User: What is the target, and where does the nanobody sit on it?

Target: MLQRLAATCWAGLAVQPAPEPAGRRSFTITARKYAFEPEVIDVRRNDVVRLTITSADIAHSFTVDAYRIQKRIPPGGSVTFEFRADEVGRFPFYCSMRADEGCQEMQGELIVR

Starting nanobody: EVQLVESGGGLVQPGRSLTLSCAASGFTVSSYYMGWYRQAPGKQRELVAAIEGGSIYYADSVKGRFTISRDNAKNSIYLQMNSLRPEDTALYYCAAEPIEIDDGADYWGQGTQVTVSS

A model of the two together, with the target as the first chain:
Amino acid sequence: MLQRLAATCWAGLAVQPAPEPAGRRSFTITARKYAFEPEVIDVRRNDVVRLTITSADIAHSFTVDAYRIQKRIPPGGSVTFEFRADEVGRFPFYCSMRADEGCQEMQGELIVR
Amino acid sequence: EVQLVESGGGLVQPGRSLTLSCAASGFTVSSYYMGWYRQAPGKQRELVAAIEGGSIYYADSVKGRFTISRDNAKNSIYLQMNSLRPEDTALYYCAAEPIEIDDGADYWGQGTQVTVSS
Repeated sequence: MLQRLAATCWAGLAVQPAPEPAGRRSFTITARKYAFEPEVIDVRRNDVVRLTITSADIAHSFTVDAYRIQKRIPPGGSVTFEFRADEVGRFPFYCSMRADEGCQEMQGELIVR
Repeated sequence: EVQLVESGGGLVQPGRSLTLSCAASGFTVSSYYMGWYRQAPGKQRELVAAIEGGSIYYADSVKGRFTISRDNAKNSIYLQMNSLRPEDTALYYCAAEPIEIDDGADYWGQGTQVTVSS
């Protein structure tokens, strides 16, 4: 490995990269009646995860109890936030709105390895 | 005490218009997901229109005919129903759900009947 400012295959100066702390992952989840797409988010421990949750129709919510995430997505809108995946495991995410029973059947899984 | 009071229902001929009103007390309508639902006999309740902040939803069956609006000064929402059809006949409910999910409670009015018949 040569010394480079960044470890890149196509350009740049050769500089040894500093140890990277944690990876960065970005996902877009679409909520529509009555499912999340994708239903699975798979990340590594200590990744900084950037999620964008978009509603294709009615208002939805996105809840991950273990990470104390509670986000409201307005009708036809979106929300973007980051969290650090610091706890290893499999954690459900779900919609918890009460006025629409189908929302409460919407589930997915955050996997942190 | 939280209350939602609907008004404006009635019997109208097809092609005519009605305006439904929902006056809220005990909370601020701008802080809630506000919606109009309807239920015809023997059918499931369906969301017709909803408003949250600046975002609006309409069911496909009413797009272009119905308009939801909010008047923060009167703490009210409205449903302008134009070009009414017999299939719009239903009991129409105003409903509110807090934007803050932790508070959890949803609220419903008593409903106002809309009947579209020649």

Reply: The target is an Acidobacteriota protein containing a cytochrome oxidase subunit II copper A binding domain. Every structure and outcome here is a computed prediction, untested by experiment.

The site is mostly loops, including target D57 to A59, P74 to G76 and M97 to D100, beside a strand carrying R72. The binder meets it with Y33 in CDR1, E52, S55 and Y57 in CDR2, several CDR3 residues, and framework L47 and W108. Numbering is sequential along each chain and follows no antibody scheme.

User: For the first round, assess whether Y57N with G104Y damages binding.

Reply: It does; predicted binding suffers. Binder Y57 lies against target D57, I58 and P75, while G104 in CDR3 hydrogen-bonds through its backbone to target R98. The variant has no reliable placement. Losing the ring or crowding the glycine's position could each be responsible.

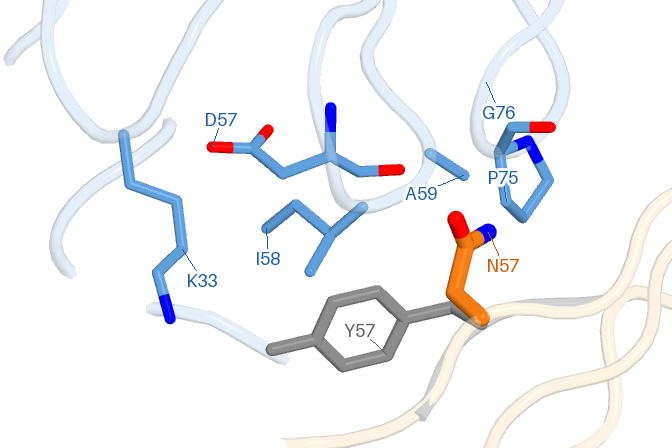
Y57N is overlaid on the earlier pose near target D57, I58 and P75, with the old side chain gray, the new one orange and target residues blue. Only one of the repeated predictions is pictured each time, with dashes for its possible hydrogen bonds; some don't hold up in repeat predictions, and the text doesn't count them.

User: Would S31D make a stronger or weaker binder?

Reply: Neither; the prediction is comparable to before. Neither side chain at this CDR1 position steadily touches the target. Binder I101 gains contact with target R72, but the start remains the running best.

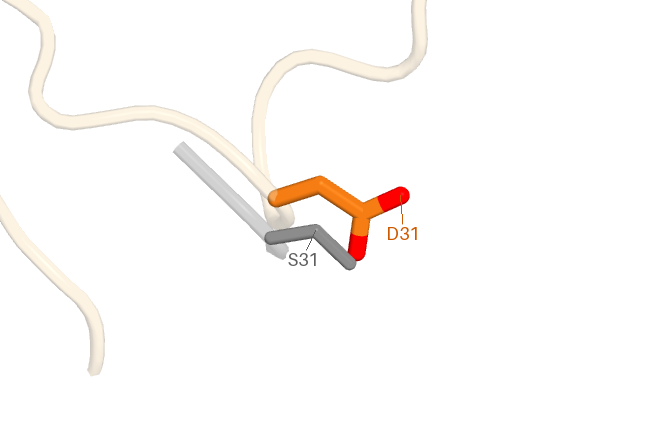
S31D is shown with no target residue near enough to draw.

User: Does Y33F impair binding?

Reply: Yes, modelled binding is impaired. Binder Y33 nestles among target A59, R72, P75 and M97, and with phenylalanine the pose becomes uncertain. Only the hydroxyl is removed, which suggests that this polar tip matters.

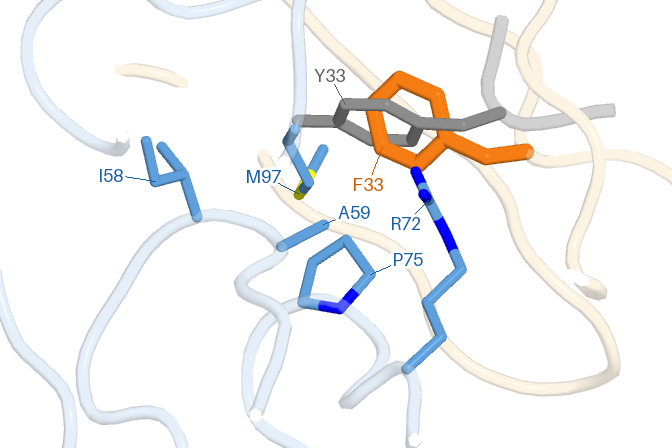
Y33F is shown among target A59, R72, P75 and M97.

User: Quick question: does E52S make it bind better?

Reply: No, it is predicted to bind worse. Binder E52 forms a salt bridge with target R72 and rests against P74 and P75. Serine, short and neutral, cannot supply that charge pairing, which may be why no dependable pose emerges.

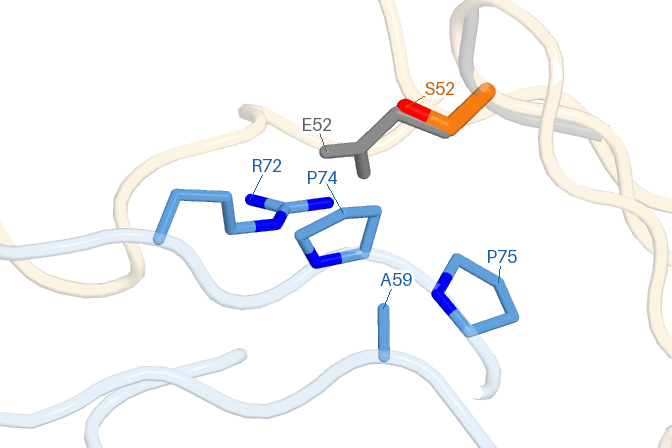
E52S is overlaid on the earlier pose beside target R72, P74 and P75.

User: Should E97M go into affinity maturation?

Reply: No; it seems to undermine predicted binding. Binder E97 in CDR3 touches target M97 and hydrogen-bonds to the backbone of target R98. Methionine lacks the oxygens that accept such a bond, a plausible reason the variant cannot be placed with confidence.

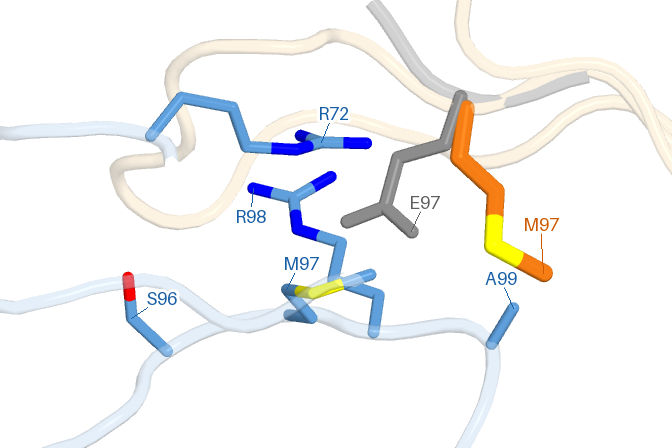
E97M is overlaid on the earlier pose near target M97, R98 and A99.

User: If E52R were the only difference from the running best, would binding remain the same?

Reply: No, it would be expected to decrease. The edit replaces the salt-bridge partner of target R72 with another positive charge, and the pose is unresolved. Since serine also fares worse, losing the acid may be enough, even without repulsion.

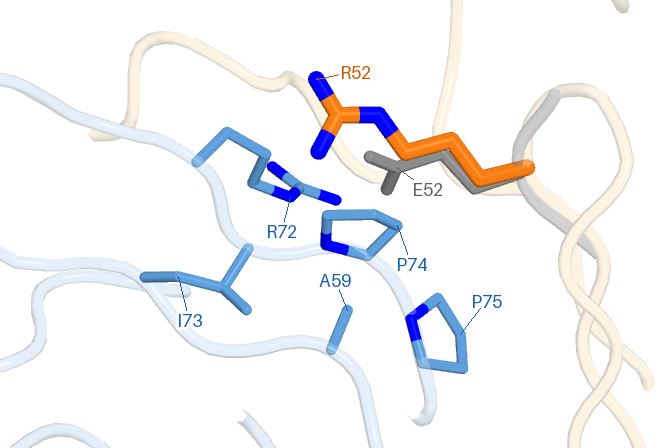
E52R is overlaid on the earlier pose beside target R72, P74 and P75.

User: Assess whether D102E damages binding.

Reply: It does; computed binding suffers. Binder D102 in CDR3 only grazes target Q70, and glutamate keeps its charge, yet the variant has no trustworthy pose. The contacts don't explain this result.

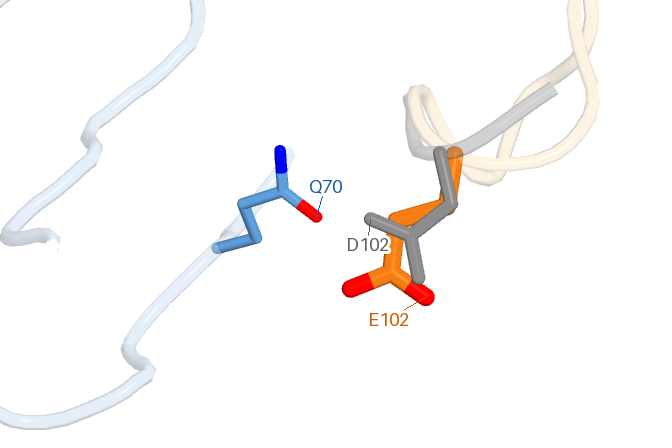
D102E is shown next to target Q70.

User: With Y33W, would you call the binder stronger or weaker?

Reply: Weaker, by prediction. Tryptophan leaves the placement in doubt. It is still aromatic, but it lacks tyrosine's hydroxyl and may be too bulky for the space between target A59, R72, P75 and M97.

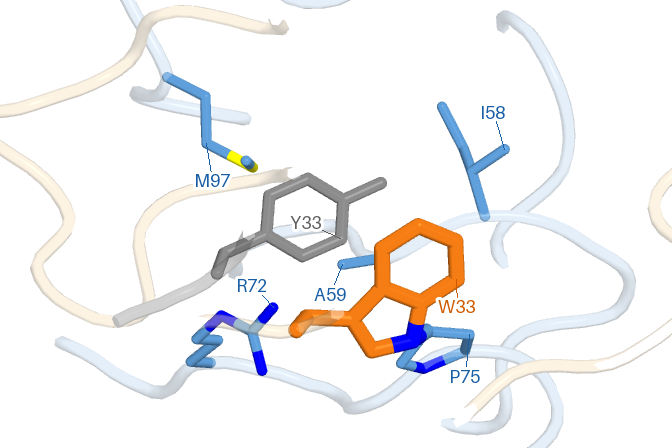
Y33W is shown among target A59, R72, P75 and M97.

User: Does Y33V impair binding?

Reply: Yes, predicted binding is impaired. Valine removes both ring and hydroxyl from that same space, and no convincing pose results. With three replacements all worse, the position appears to need tyrosine itself.

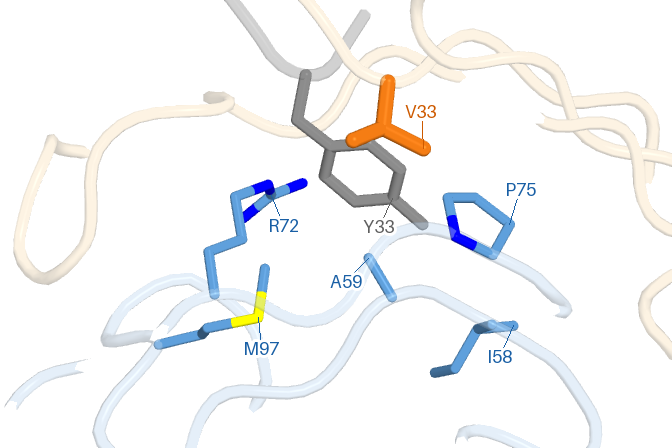
Y33V is shown with target I58, A59, R72, P75 and M97.

User: Does S31N make it bind better?

Reply: No, modelled binding stays about the same. Like serine and aspartate, asparagine finds no lasting partner, though binder I101 again picks up target R72. Binder position 31 seems peripheral, and the start is still the running best.

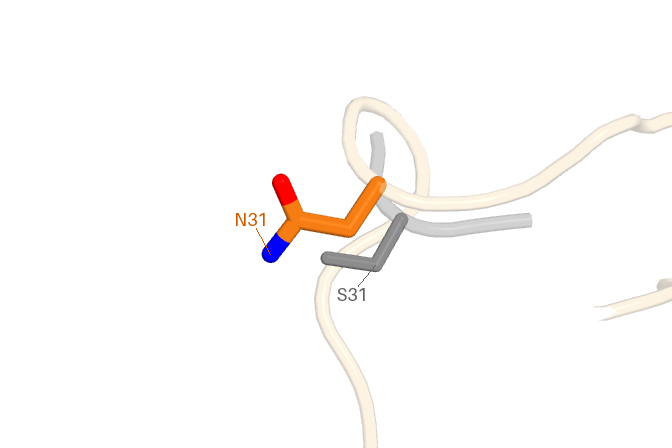
S31N is shown with no target residue within drawing range.

User: Should D106V go into affinity maturation?

Reply: Yes; it seems to boost predicted binding greatly, and it becomes the running best. Binder D106 in CDR3 leans on target R98, whereas valine contacts both R98 and A99. A nonpolar side chain probably suits the arginine's hydrocarbon stem and the alanine's methyl group.

Elsewhere, binder D103 gains a salt bridge with target R98, S55 loses its hydrogen bond to the target P75 backbone, and W108 loses contact with target A99.

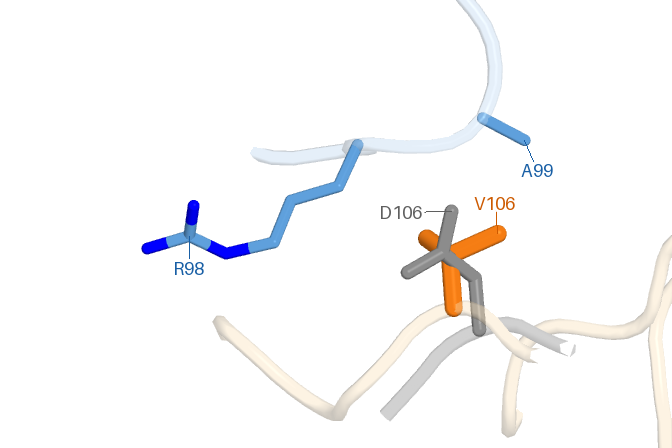
D106V is shown beside target R98 and A99.

User: If Y57S and I101L were the only differences from the running best, would binding remain the same?

Reply: No, it would be expected to fall sharply. Binder Y57 covers target D57, I58 and P75, and the backbone of I101 in CDR3 hydrogen-bonds to target Q70. The variant has no clear pose. Leucine could in principle keep a backbone bond, so the lost ring is suspect, but this round cannot separate the edits.

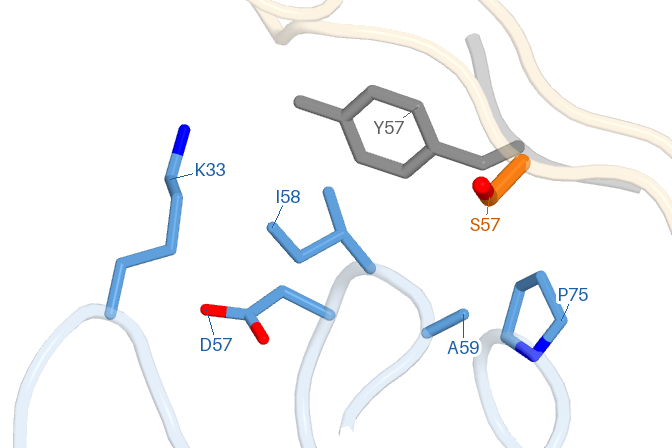
Y57S is shown near target K33, D57, I58 and P75.

User: Assess whether E52D damages binding.

Reply: It does; predicted binding suffers badly. Aspartate keeps contact with target P74 and adds P75, but loses the salt bridge to R72. Binder D103 also loses its bridge to target R98, and new contacts from binder Y33, G104 and W108 don't compensate. Together with E52S and E52R, this suggests a need for both negative charge and glutamate's reach.

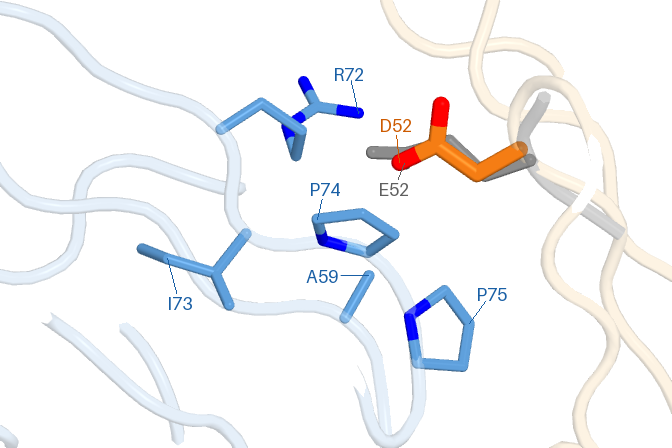
E52D is shown beside target R72, P74 and P75.

User: Would E97V give a stronger or weaker binder?

Reply: Much weaker, by prediction. In the running best, binder E97 lies along target M97, R98 and A99 and hydrogen-bonds to the backbone of the last two. With valine, the pose is uncertain. Methionine also fares worse despite its length, so the missing carboxylate is the likeliest shared cause.

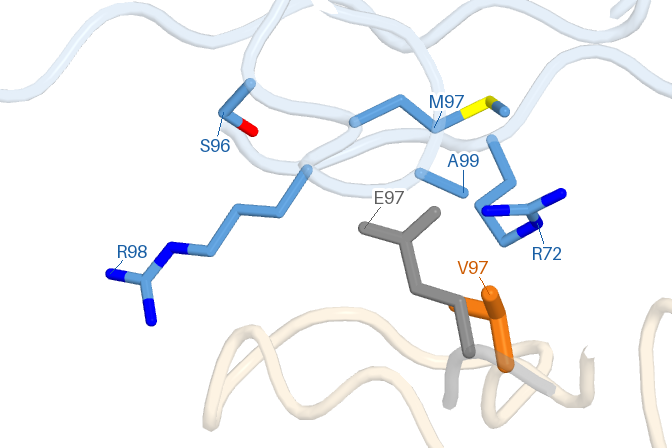
E97V is shown near target M97, R98 and A99.

User: Does S55V with D102Q impair binding?

Reply: No; computed binding is left about the same, and the pair is not kept. Binder S55 touches target P74 and P75, while valine reaches only P75. Glutamine gives up binder D102's contact with target Q70.

Binder Y57 gains a hydrogen bond to target K33, and binder Y37 meets target A99, but the binder's D103 salt bridge and further contacts with the target prolines disappear. Gains and losses may cancel.

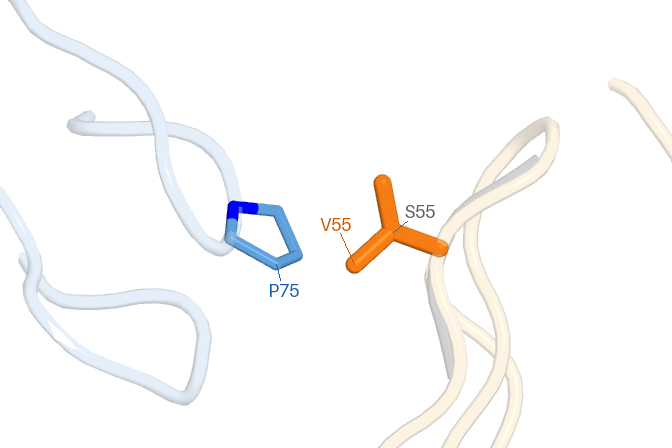
S55V is shown by target P75, with the old binder overlaid on the new pose.

User: Quick question: does S55M with Y57F make it bind better?

Reply: No, it is modelled to bind far worse. Binder S55 and Y57 both contact target P75, with Y57 also against target D57 and I58, and the variant cannot be placed reliably. The longer methionine, the missing tyrosine hydroxyl or both could be responsible.

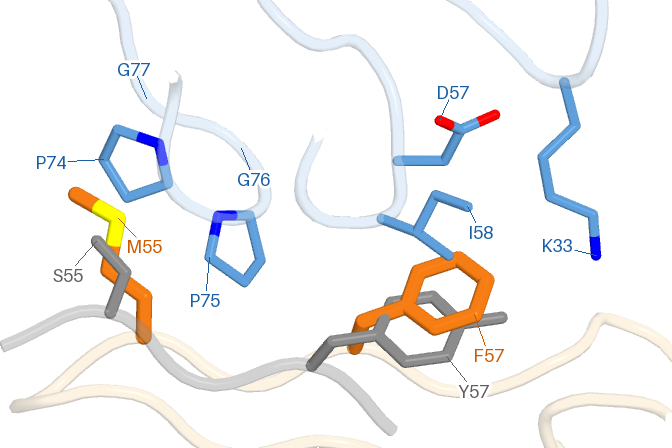
Y57F and S55M are shown near target K33, D57, I58, P74 and P75.

User: Should A105S go into affinity maturation?

Reply: Yes; it seems to boost predicted binding, and it joins D106V in the running best. Binder A105 in CDR3 has no steady partner, and serine just brushes target R98. Meanwhile binder Y37 gains contact with target A99, and binder E97 forms a salt bridge with target R72, though binder D103 loses its bridge to target R98. Serine's own contact is too faint to explain much, so the benefit may come from how the loop settles.

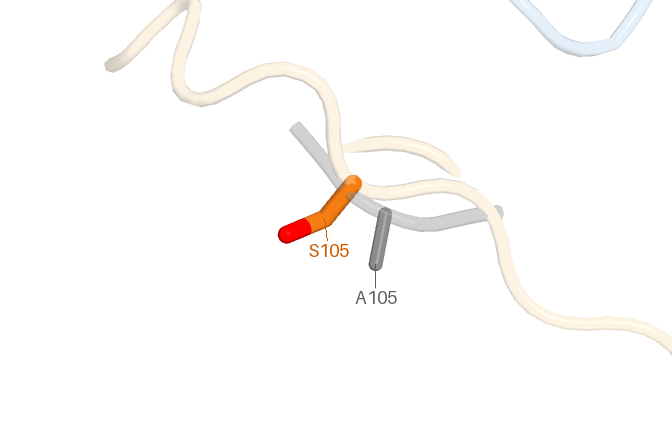
A105S is shown with no target residue close enough to include.

User: If S55Y and P98S were the only differences from the running best, would binding remain the same?

Reply: No, it would be expected to increase, and both edits are kept. Where binder S55 touches target P74 and P75, tyrosine spreads over target D57, P75 and G76 and hydrogen-bonds to the D57 backbone. Binder position 98 in CDR3 only skims target R72, whether as proline or serine.

Binder Y33 gains a hydrogen bond to the target A59 backbone while leaving target A99. Binder Y37 trades its hydrogen bond to the target A99 backbone for contact with target D100, and binder E52 shifts from target P74 to P75. The tyrosine's wider coverage is a plausible source of the gain, but removing proline may also relax CDR3, and neither edit is tried alone.

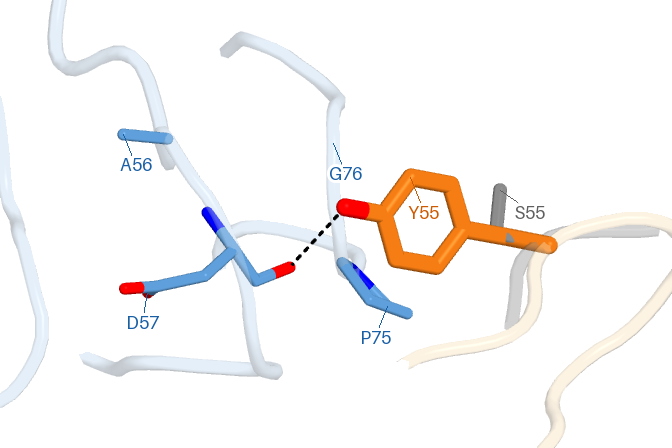
S55Y is shown against target D57, P75 and G76, with the old binder overlaid on the new pose.

User: Which design is best overall?

Reply: The one carrying S55Y, P98S, A105S and D106V. It is predicted to bind far better than the start, and its modelled interface is confident.

Final nanobody: EVQLVESGGGLVQPGRSLTLSCAASGFTVSSYYMGWYRQAPGKQRELVAAIEGGYIYYADSVKGRFTISRDNAKNSIYLQMNSLRPEDTALYYCAAESIEIDDGSVYWGQGTQVTVSS

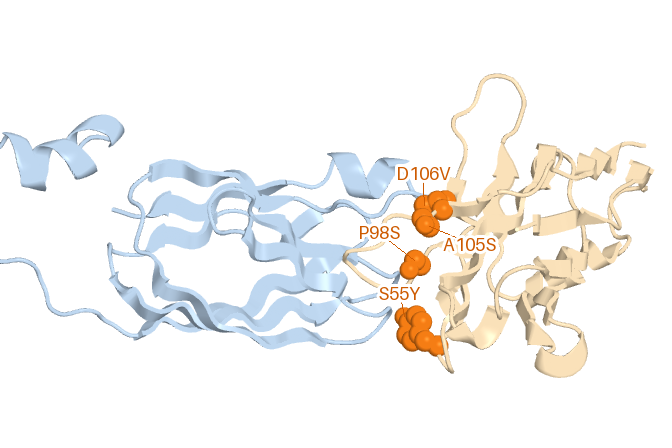
The whole final complex is shown with the target pale blue, the binder pale orange and the side chains that differ from the start as orange spheres.

User: What does this target want from a binder?

Reply: The predictions favor two binder glutamates: E52, long enough to pair with target R72, and E97, accepting hydrogen bonds from the backbone of target R98 and A99. They also favor tyrosine at binder position 33, against target A59 and M97. The largest gain comes from a small nonpolar side chain, valine, at binder position 106 beside target R98 and A99, and serine next to it at 105 helps further.

Tyrosines at binder positions 55 and 57 appear to suit the surface around target D57, I58 and P75, though that evidence comes only from paired edits. Binder position 31 tolerates both replacements tried, without benefit.

The predictions argue against shortening, neutralizing or reversing the charge of binder E52, making binder position 97 nonpolar, or replacing binder Y33, even with another aromatic. They also disfavor D102E, for reasons the contacts leave unclear.